Design review of a minibinder against a Bacilli cyclic nucleotide-binding domain-containing protein

Target sequence: MQVPKYLAQKFPEIGEHWATLQDLFMPKHVAAGETLLLEGDVATELLIIRRGGLRLWHSSRGRDITLQFFFENQMVSSFESFYLDQPSGFSIESFEETDVLMLSKADFRRIQQRYPTIEPAITRFVCERFIAYRNIFFTQLQDSPVERYQRLATDEPEILDRVPLRLVASYLGITPVSLSRIRTRLKAAQWTAGENGEI

Starting binder, 86 residues: MVTLEELLEEFREIKENAKNMGDEEVREKLRKLLEKARSHVEAVGDKELEDWYNEITELVNGKSNIMMVLEAVEPFIEVLIDMSER

This is the structural model for those sequences.
């Protein structure tokens, strides 16, 4: 099997030794809407997406809150649960038909101990995740729902292309109705500008 | 009562044939479609959806560009279906 591109980029020694390591990565197929980690369970596996997509989400006061979407070649887990052996604060589920590679915690620790660049790479990865979450936090404080949608369309268009509307709304922290009304309003403004011939 | 699947298919036919119709013919078909959707909107009982239904109805009855109107109606129908299946 071919090494996942993102995995090789973030962990060069896994890429260099893929011929040796690939048998530790177990393939699994799931339908859309399948749960791969349930909130409250302890994460025992690292997931690498070969095809499809996953989301990280949390239910709070009856509200579905999406934290992140992941696509092909990305590495997914509840890393705090995975490292600290604590119940996960969120669930992982597929939003489309998805193929993953699964790596057990035990095998990941063996890889980590064998290859000296893995630990610094994990540290960098965690810092990148922290920065991403900080940026999301700032946008929730600073941006209107319209601005959050427009930034999503500019910076992460694959989400709008592939993710169901309900989950995009969950990610933006608004209802599906609010999201759809925002999209309608922005398209209406675009048609009005084009209709008047003004640029 | 018309099913939500039938509403979606009827919308798709209107959209596909819109280039072969005058704007007022398209508006009339959309008005009839939205009237059929009204009972489904009421059955969901969500105030935000009801407000959106009213906005879409006003848009169809207005004078806005018909292609813009079609693009506005489509996601409304899709969300109505999604909310009704929960």
């Amino acid at each position: 099997m071919q090494v996942p591109k993102y995995l090789a980029q973030k962990f060069p020694e896994i890429g260099e030794h893929w011929a040796t390591l690939q048998d530790l990565f177990m393939p699994k197929h799931v339908a859309a809407g399948e749960t791969l980690l349930l909130e409250g369970d302890v994460a025992t596996e690292l997931l690498i997406i070969r095809r499809g997509g996953l989301r990280l989400w949390h239910s709070s006061r009856g509200r579905d809150i999406t934290l992140q979407f992941f696509f092909e070649n990305q590495m997914v887990s509840s890393f705090e649960s995975f490292y600290l052996d604590q119940p996960s604060g969120f669930s992982i589920e597929s939003f489309e038909e998805t193929d993953v590679l699964m790596l057990s915690k035990a095998d990941f620790r063996r890889i980590q101990q064998r290859y000296p660049t893995i630990e610094p790479a994990i540290t960098r990865f965690v810092c990148e995740r922290f920065i991403a979450y900080r940026n999301i936090f700032f946008t929730q404080l600073q941006d209107s729902p319209v601005e959050r949608y427009q930034r999503l369309a500019t910076d992460e268009p694959e989400i709008l292309d592939r993710v169901p509307l309900r989950l995009v709304a969950s990610y933006l922290g608004i209802t599906p109705v609010s999201l759809s009304r925002i999209r309608t309003r922005l398209k209406a403004a675009q048609w009005t500008a084009g209709e008047n011939g003004e640029i | 009562m018309v099913t939500l699947e039938e509403l979606l298919e009827e919308f798709r036919e209107i959209k596909e044939n819109a280039k072969n119709m005058g704007d007022e013919e398209v508006r009339e078909k959309l008005r009839k479609l939205l009237e059929k959707a009204r009972s489904h909107v009421e059955a969901v009982g969500d105030k935000e959806l009801e407000d959106w239904y009213n906005e879409i109805t006003e848009l169809v009855n207005g004078k806005s560009n018909i292609m813009m109107v079609l693009e506005a109606v489509e996601p409304f129908i899709e969300v109505l279906i999604d909310m009704s299946e929960r």

The site considered here was a mostly helical stretch near the C-terminal end of this cyclic nucleotide-binding domain-containing protein, from Leu165 to Trp191. All structures and outcomes were computed, not measured. Each candidate was built on the working design, the best binder up to that point, and compared with it. Swaps always refer to binder residues.

The first candidate was A72F, in helix 4. The starting binder had no reliable placement on the target, so Ala72 had no known partner. The swap tended to leave predicted binding alone. The larger side chain did not settle the pose, and the starting binder remained the working design.

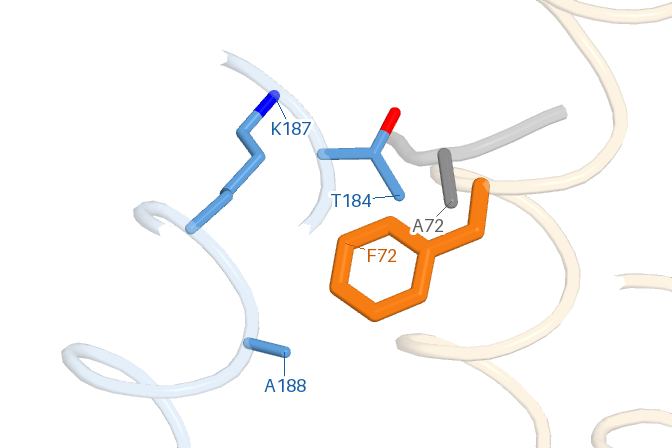
A72F near target Thr184, Lys187 and Ala188, with the old side chain gray, the new one orange and target residues blue. In every panel, a dashed line is a polar contact in that particular model; some don't hold up in repeat predictions, and the text doesn't count them.

E48A+E55L+D82N removed acids from helices 3 and 4, none with an assignable contact. Together the swaps lowered predicted affinity. This binder also lacked a trustworthy pose, so contacts could not explain the decline.

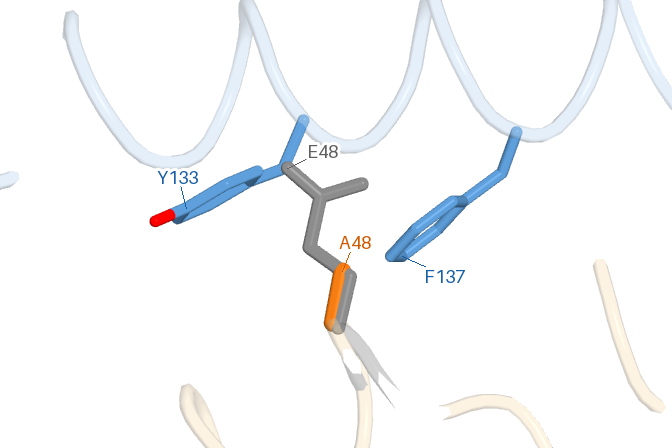
E48A with target Tyr133 and Phe137, the old binder superposed on the new pose.

D82P changed Asp82 alone, still with no defined partner. With it introduced, predicted affinity fell. The placement stayed uncertain, though proline may have disturbed the end of helix 4.

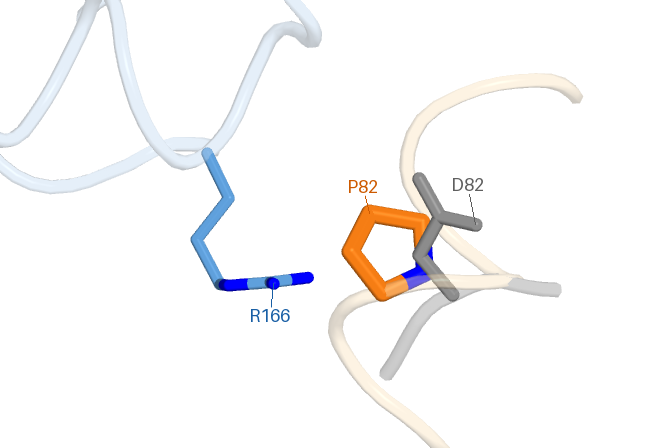
D82P beside target Arg166.

S64L+N65P+D82L replaced polar residues without established contacts, in the loop before helix 4 and near that helix's far end. Against the working design, this candidate won by a wide margin on predicted affinity and took its place. A defined pose emerged, with Leu64 against target Ala188 and Trp191, Pro65 against Trp191, and Leu82 against Arg166. Nonpolar anchors at both ends of the helix probably held it in place, although each swap's share was unknown.

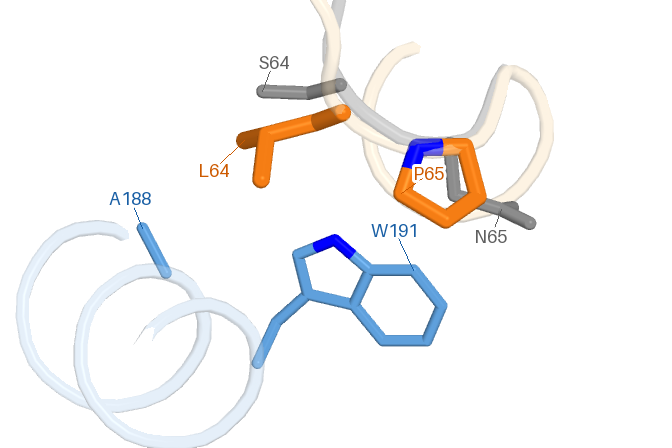
S64L and N65P with target Ala188 and Trp191, the old binder superposed on the new pose.

In this pose, binder Glu48 hydrogen-bonded to target Thr175 and lay against Val177, Leu64 met Ala188 and Trp191, and Ala72 grazed Thr184. When the binder carried E48D+L64H+A72G, its predicted affinity dropped steeply and the pose became unreliable. A shorter acid, a more polar loop and a helix-loosening glycine were all plausible causes.

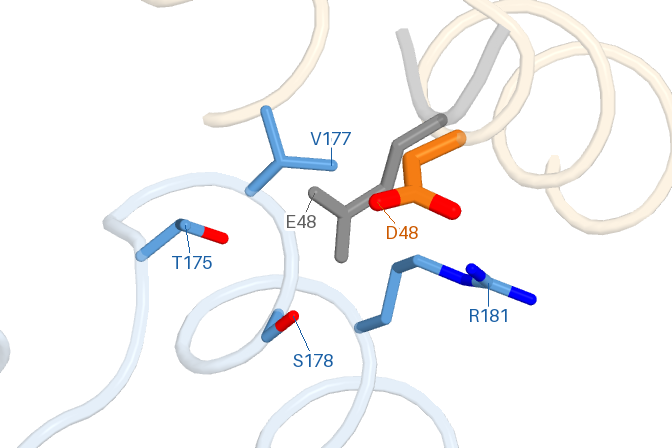
E48D with target Thr175, Val177, Ser178 and Arg181.

L49K+A72K+L82G altered Leu49, which brushed target Val177, along with Ala72 beside Thr184 and Leu82 on Arg166. The combination tended to worsen predicted binding severely, leaving no dependable pose. The lysines may have been repelled by the arginine-rich site, while glycine offered no side chain to replace the leucine.

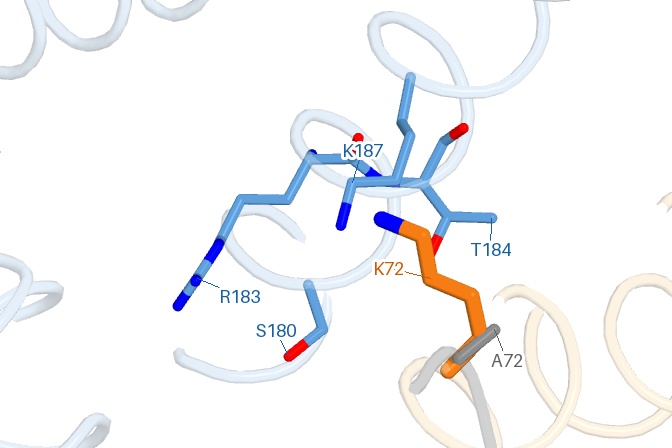
A72K with target Ser180, Arg183, Thr184 and Lys187, the variant superposed on the earlier pose.

W52D+E55Y+P75H reached the middle of the interface. Binder Trp52 had rested on target Val177, Ser180 and Arg181, Glu55 had formed salt bridges with Arg181 and Arg185, and Pro75 had lightly touched Leu165 and Ser180. The swaps reduced predicted affinity. Asp52 kept Val177 and Arg181 but lost Ser180, Tyr55 lay against Thr184 and Arg185, and His75 met Arg183. Binder Leu49, Val79 and Met83 gained packing on Val177, apparently too little to offset the missing ring and salt bridges.

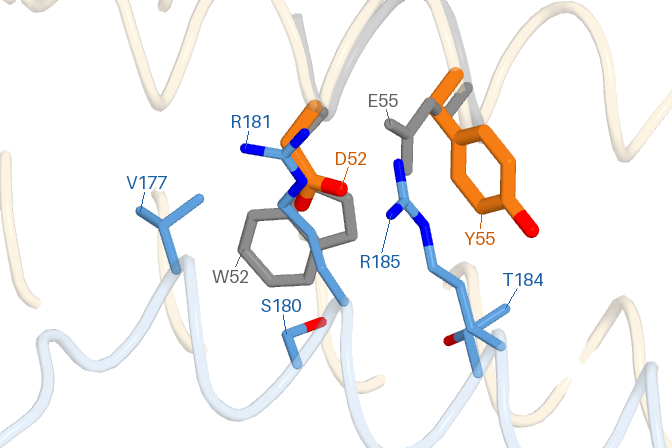
W52D and E55Y with target Val177, Ser180, Arg181, Thr184 and Arg185.

E48D+L49F+A72M shortened the acid bonded to target Thr175 and enlarged the residues skimming Val177 and Thr184. With these introduced, predicted affinity fell sharply, and no firm placement remained. Aspartate may not have reached Thr175, or the added bulk may have pushed the helices off the target.

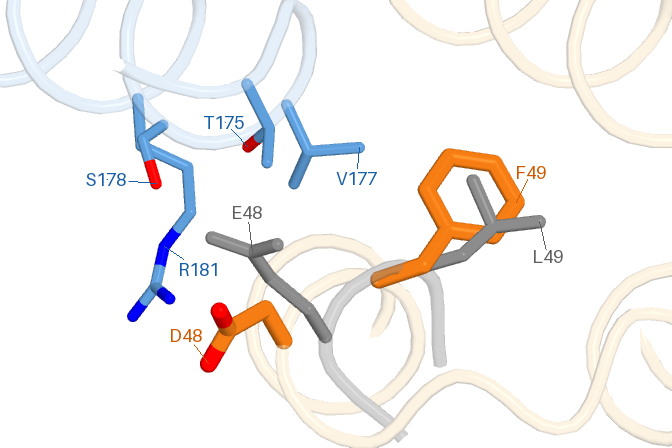
E48D and L49F with target Thr175, Val177, Ser178 and Arg181.

L82K changed only the leucine resting on target Arg166. This candidate lost heavily to the working design on predicted affinity, and its pose was no longer credible. As a lone swap, it showed that position 82 mattered in the model. Leucine can lie along the hydrocarbon part of an arginine, whereas lysine probably brought like charges together.

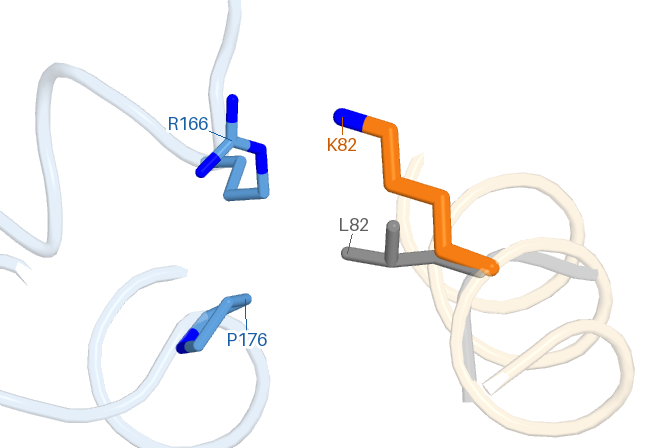
L82K with target Arg166 and Pro176, the variant superposed on the earlier pose.

Binder Glu55 paired with target Arg181 and Arg185, Met68 lay against Lys187 and Trp191, and Ala72 just reached Thr184. Once the binder carried E55D+M68F+A72L, its expected affinity was far lower and its placement unresolved. The shorter acid may have missed the arginines, and phenylalanine or leucine may have crowded the interface.

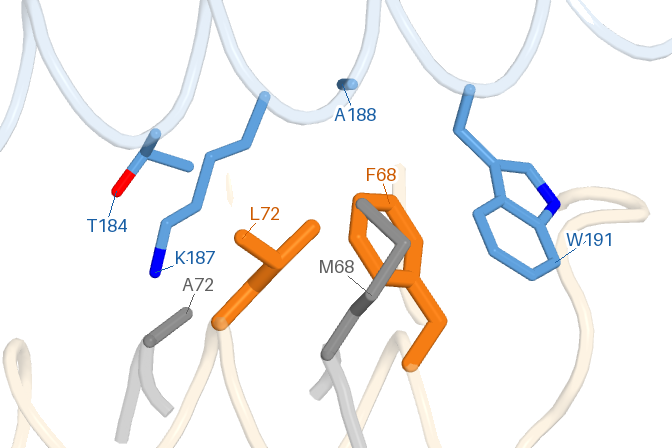
M68F and A72L with target Thr184, Lys187, Ala188 and Trp191.

W52Y exchanged the aromatic ring that sat on target Val177, Ser180 and Arg181. It tended to improve predicted binding and entered the working design. Tyr52 kept that packing and added a hydrogen bond to Ser180, so a smaller ring bearing a hydroxyl seemed to suit this partly polar spot. Elsewhere, binder Glu48 gained contact with Ser178, and Leu49 and Val79 with Val177. Leu64 left Ala188, Val79 left Pro176, and Glu71 lost a salt bridge to Lys187.

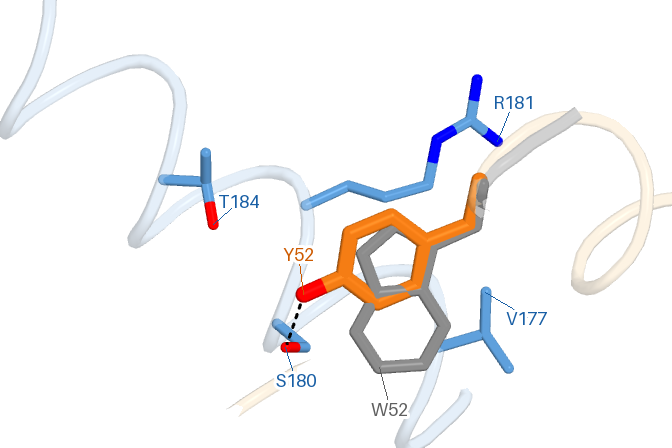
W52Y with target Val177, Ser180, Arg181 and Thr184.

E48P+Y52H+L59D replaced that tyrosine, the glutamate contacting target Thr175, Val177 and Ser178, and a leucine grazing Thr184. The effect was to lower predicted affinity. His52 still bonded to Ser180 and met Arg181 but lost Val177, Pro48 only skimmed Val177 and Arg181, and Asp59 remained marginal. Binder Glu55 also lost its bridge to Arg185. Weaker contact along helix 3 probably outweighed the gains of Leu64 on Ala188, Glu71 on Lys187 and Ala72 on Thr184.

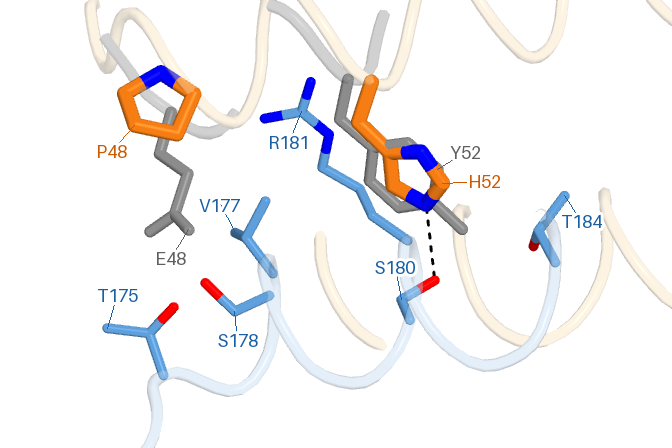
E48P and Y52H with target Thr175, Val177, Ser178, Ser180, Arg181 and Thr184.

L49M+Y52M+F76H changed Leu49 on target Val177, Tyr52 on Val177, Ser180 and Arg181, and Phe76 at the edge of Ser180. With these in place, predicted affinity fell a long way. Met49 had no lasting contact, Met52 kept only Val177, and binder Glu48 came away from Thr175, Val177 and Ser178. His76 settled against Ser180, Ala72 against Thr184 and Val79 against Pro176, but these apparently could not make up for the loosened helix 3.

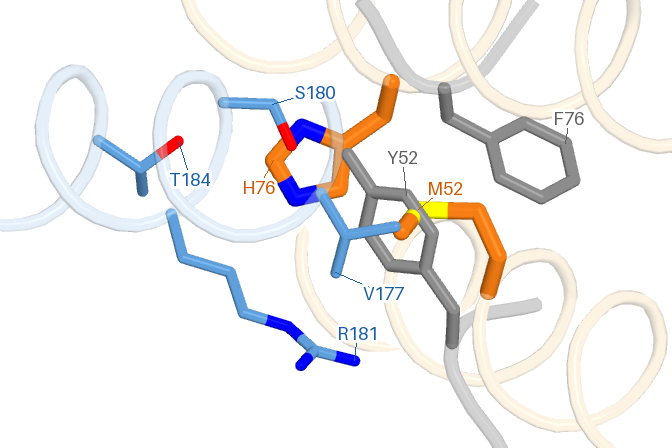
Y52M and F76H with target Val177, Ser180, Arg181 and Thr184, the old binder superposed on the new pose.

E48A+Y52L+P65G removed the side chains bonded to target Thr175 and Ser180, and the proline against Trp191. Set against the working design, the candidate lost badly on predicted affinity and had no convincing pose. Stripping contacts from both ends and the middle of the interface probably left too little to orient the binder.

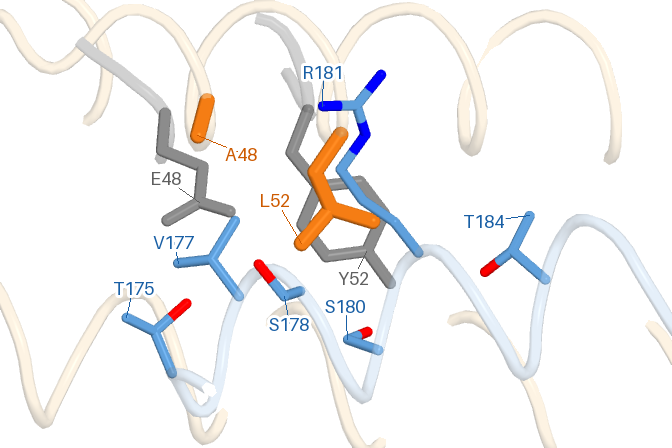
E48A and Y52L with target Thr175, Val177, Ser178, Ser180, Arg181 and Thr184.

Along helix 3, Leu49 touched target Val177, Glu55 bridged Arg181 and Arg185, and Leu59 brushed Thr184. When the binder carried L49F+E55K+L59M, its predicted affinity declined drastically and it could not be placed with confidence. Reversing the charge opposite the arginines was a likely cause, though the phenylalanine may also have been too bulky.

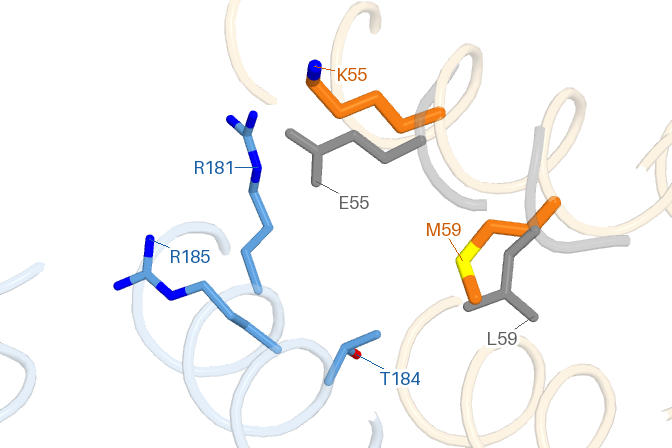
E55K and L59M with target Arg181, Thr184 and Arg185.

E16A changed a helix 1 glutamate that made no sustained contact with the target. It left predicted binding about the same and was not kept. Ala16 made no contact either, as expected for a position away from the interface.

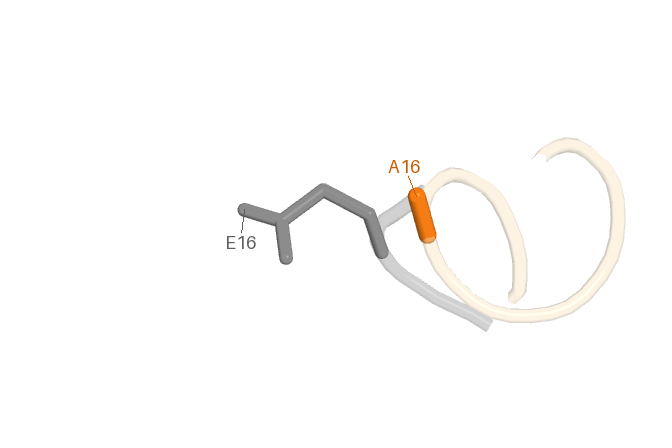
E16A, with no target residue close enough to be drawn.

Y52Q replaced only the tyrosine that lay on target Val177, Ser180 and Arg181 and bonded to Ser180. The swap lowered predicted affinity greatly. Gln52 retained the hydrogen bond and the contacts with Val177 and Arg181, losing only the packing on Ser180, while binder Glu48 gained a bond to Ser178 and Val79 reached Pro176. The contacts alone hardly explained so large a drop, but they suggested that the hydrogen bond was not enough without a broad, rigid ring.

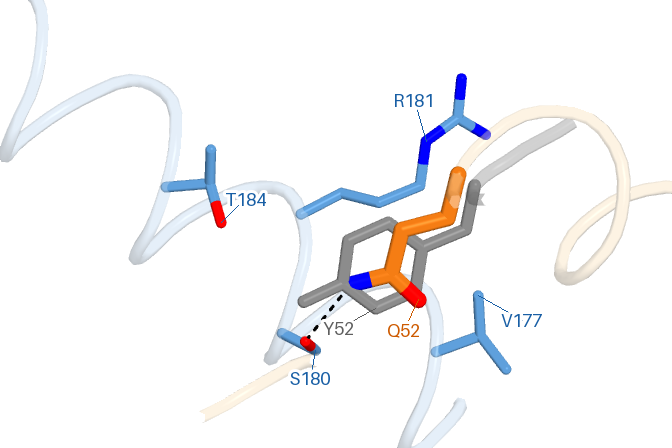
Y52Q with target Val177, Ser180, Arg181 and Thr184.

D51E+P75E+L80V altered Asp51, which just reached target Arg181, Pro75, which grazed Ser180, and Leu80, which had no steady partner. With these introduced, predicted affinity rose, and the candidate became the working design. Glu51 formed a salt bridge with Arg181. Glu75 formed one with Arg183, hydrogen-bonded to Ser180, and lay against both residues and Leu165. Val80 stayed out of contact, while binder Glu48 gained packing on Arg181 and Leu64 regained Ala188. The longer reach of the glutamates probably helped, as might removing a proline from helix 4, but none of these swaps was tested alone.

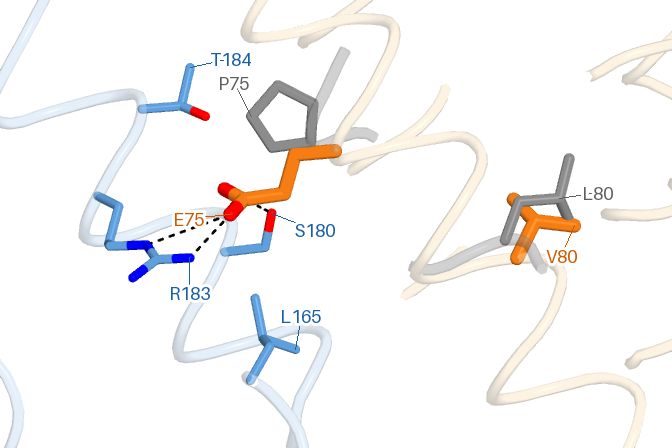
P75E and L80V with target Leu165, Ser180, Arg183 and Thr184.

That design was the best overall, carrying D51E+W52Y+S64L+N65P+P75E+L80V+D82L. It had a confidently modelled interface and far better predicted binding than the start.

Final binder: MVTLEELLEEFREIKENAKNMGDEEVREKLRKLLEKARSHVEAVGDKELEEYYNEITELVNGKLPIMMVLEAVEEFIEVVILMSER

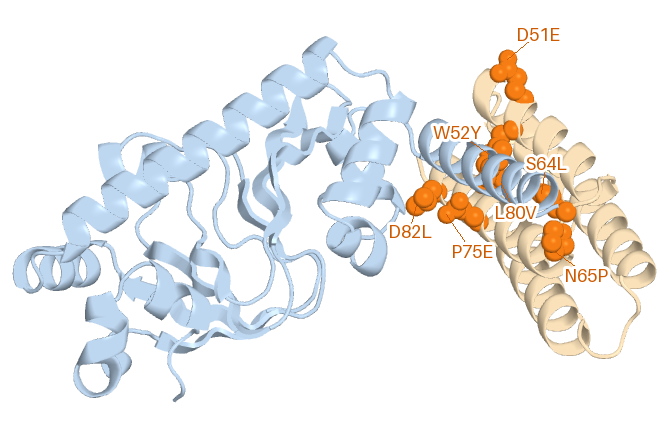
The whole final complex, with the target pale blue, the binder pale orange and the side chains that differ from the start as orange spheres.

The predictions favored a binder that met the target's arginines with long acidic side chains. Glutamates at binder positions 48, 51 and 55 converged on target Arg181, with Glu55 also reaching Arg185 and Glu48 bonding to Thr175, while Glu75 paired with Arg183. At the center, position 52 did best as tyrosine, which both covered Val177, Ser180 and Arg181 and bonded to Ser180.

Around this polar core, the predictions favored nonpolar packing. Binder Leu64, Pro65 and Met68 gathered around target Trp191 at one end, and Leu82 lay on Arg166 and Pro176 at the other. Leu49, Val79 and Met83 enclosed Val177, with Val79 also meeting Leu165.

The clearest things to avoid, each tested alone, were lysine at binder position 82 and glutamine in place of the ring at 52. Candidates that shortened or removed Glu48 or Glu55, put lysine elsewhere on the binding face, enlarged Leu49, or replaced Ala72 once the pose was established also had weaker predicted binding. Those swaps came in combinations, so their individual costs remained uncertain.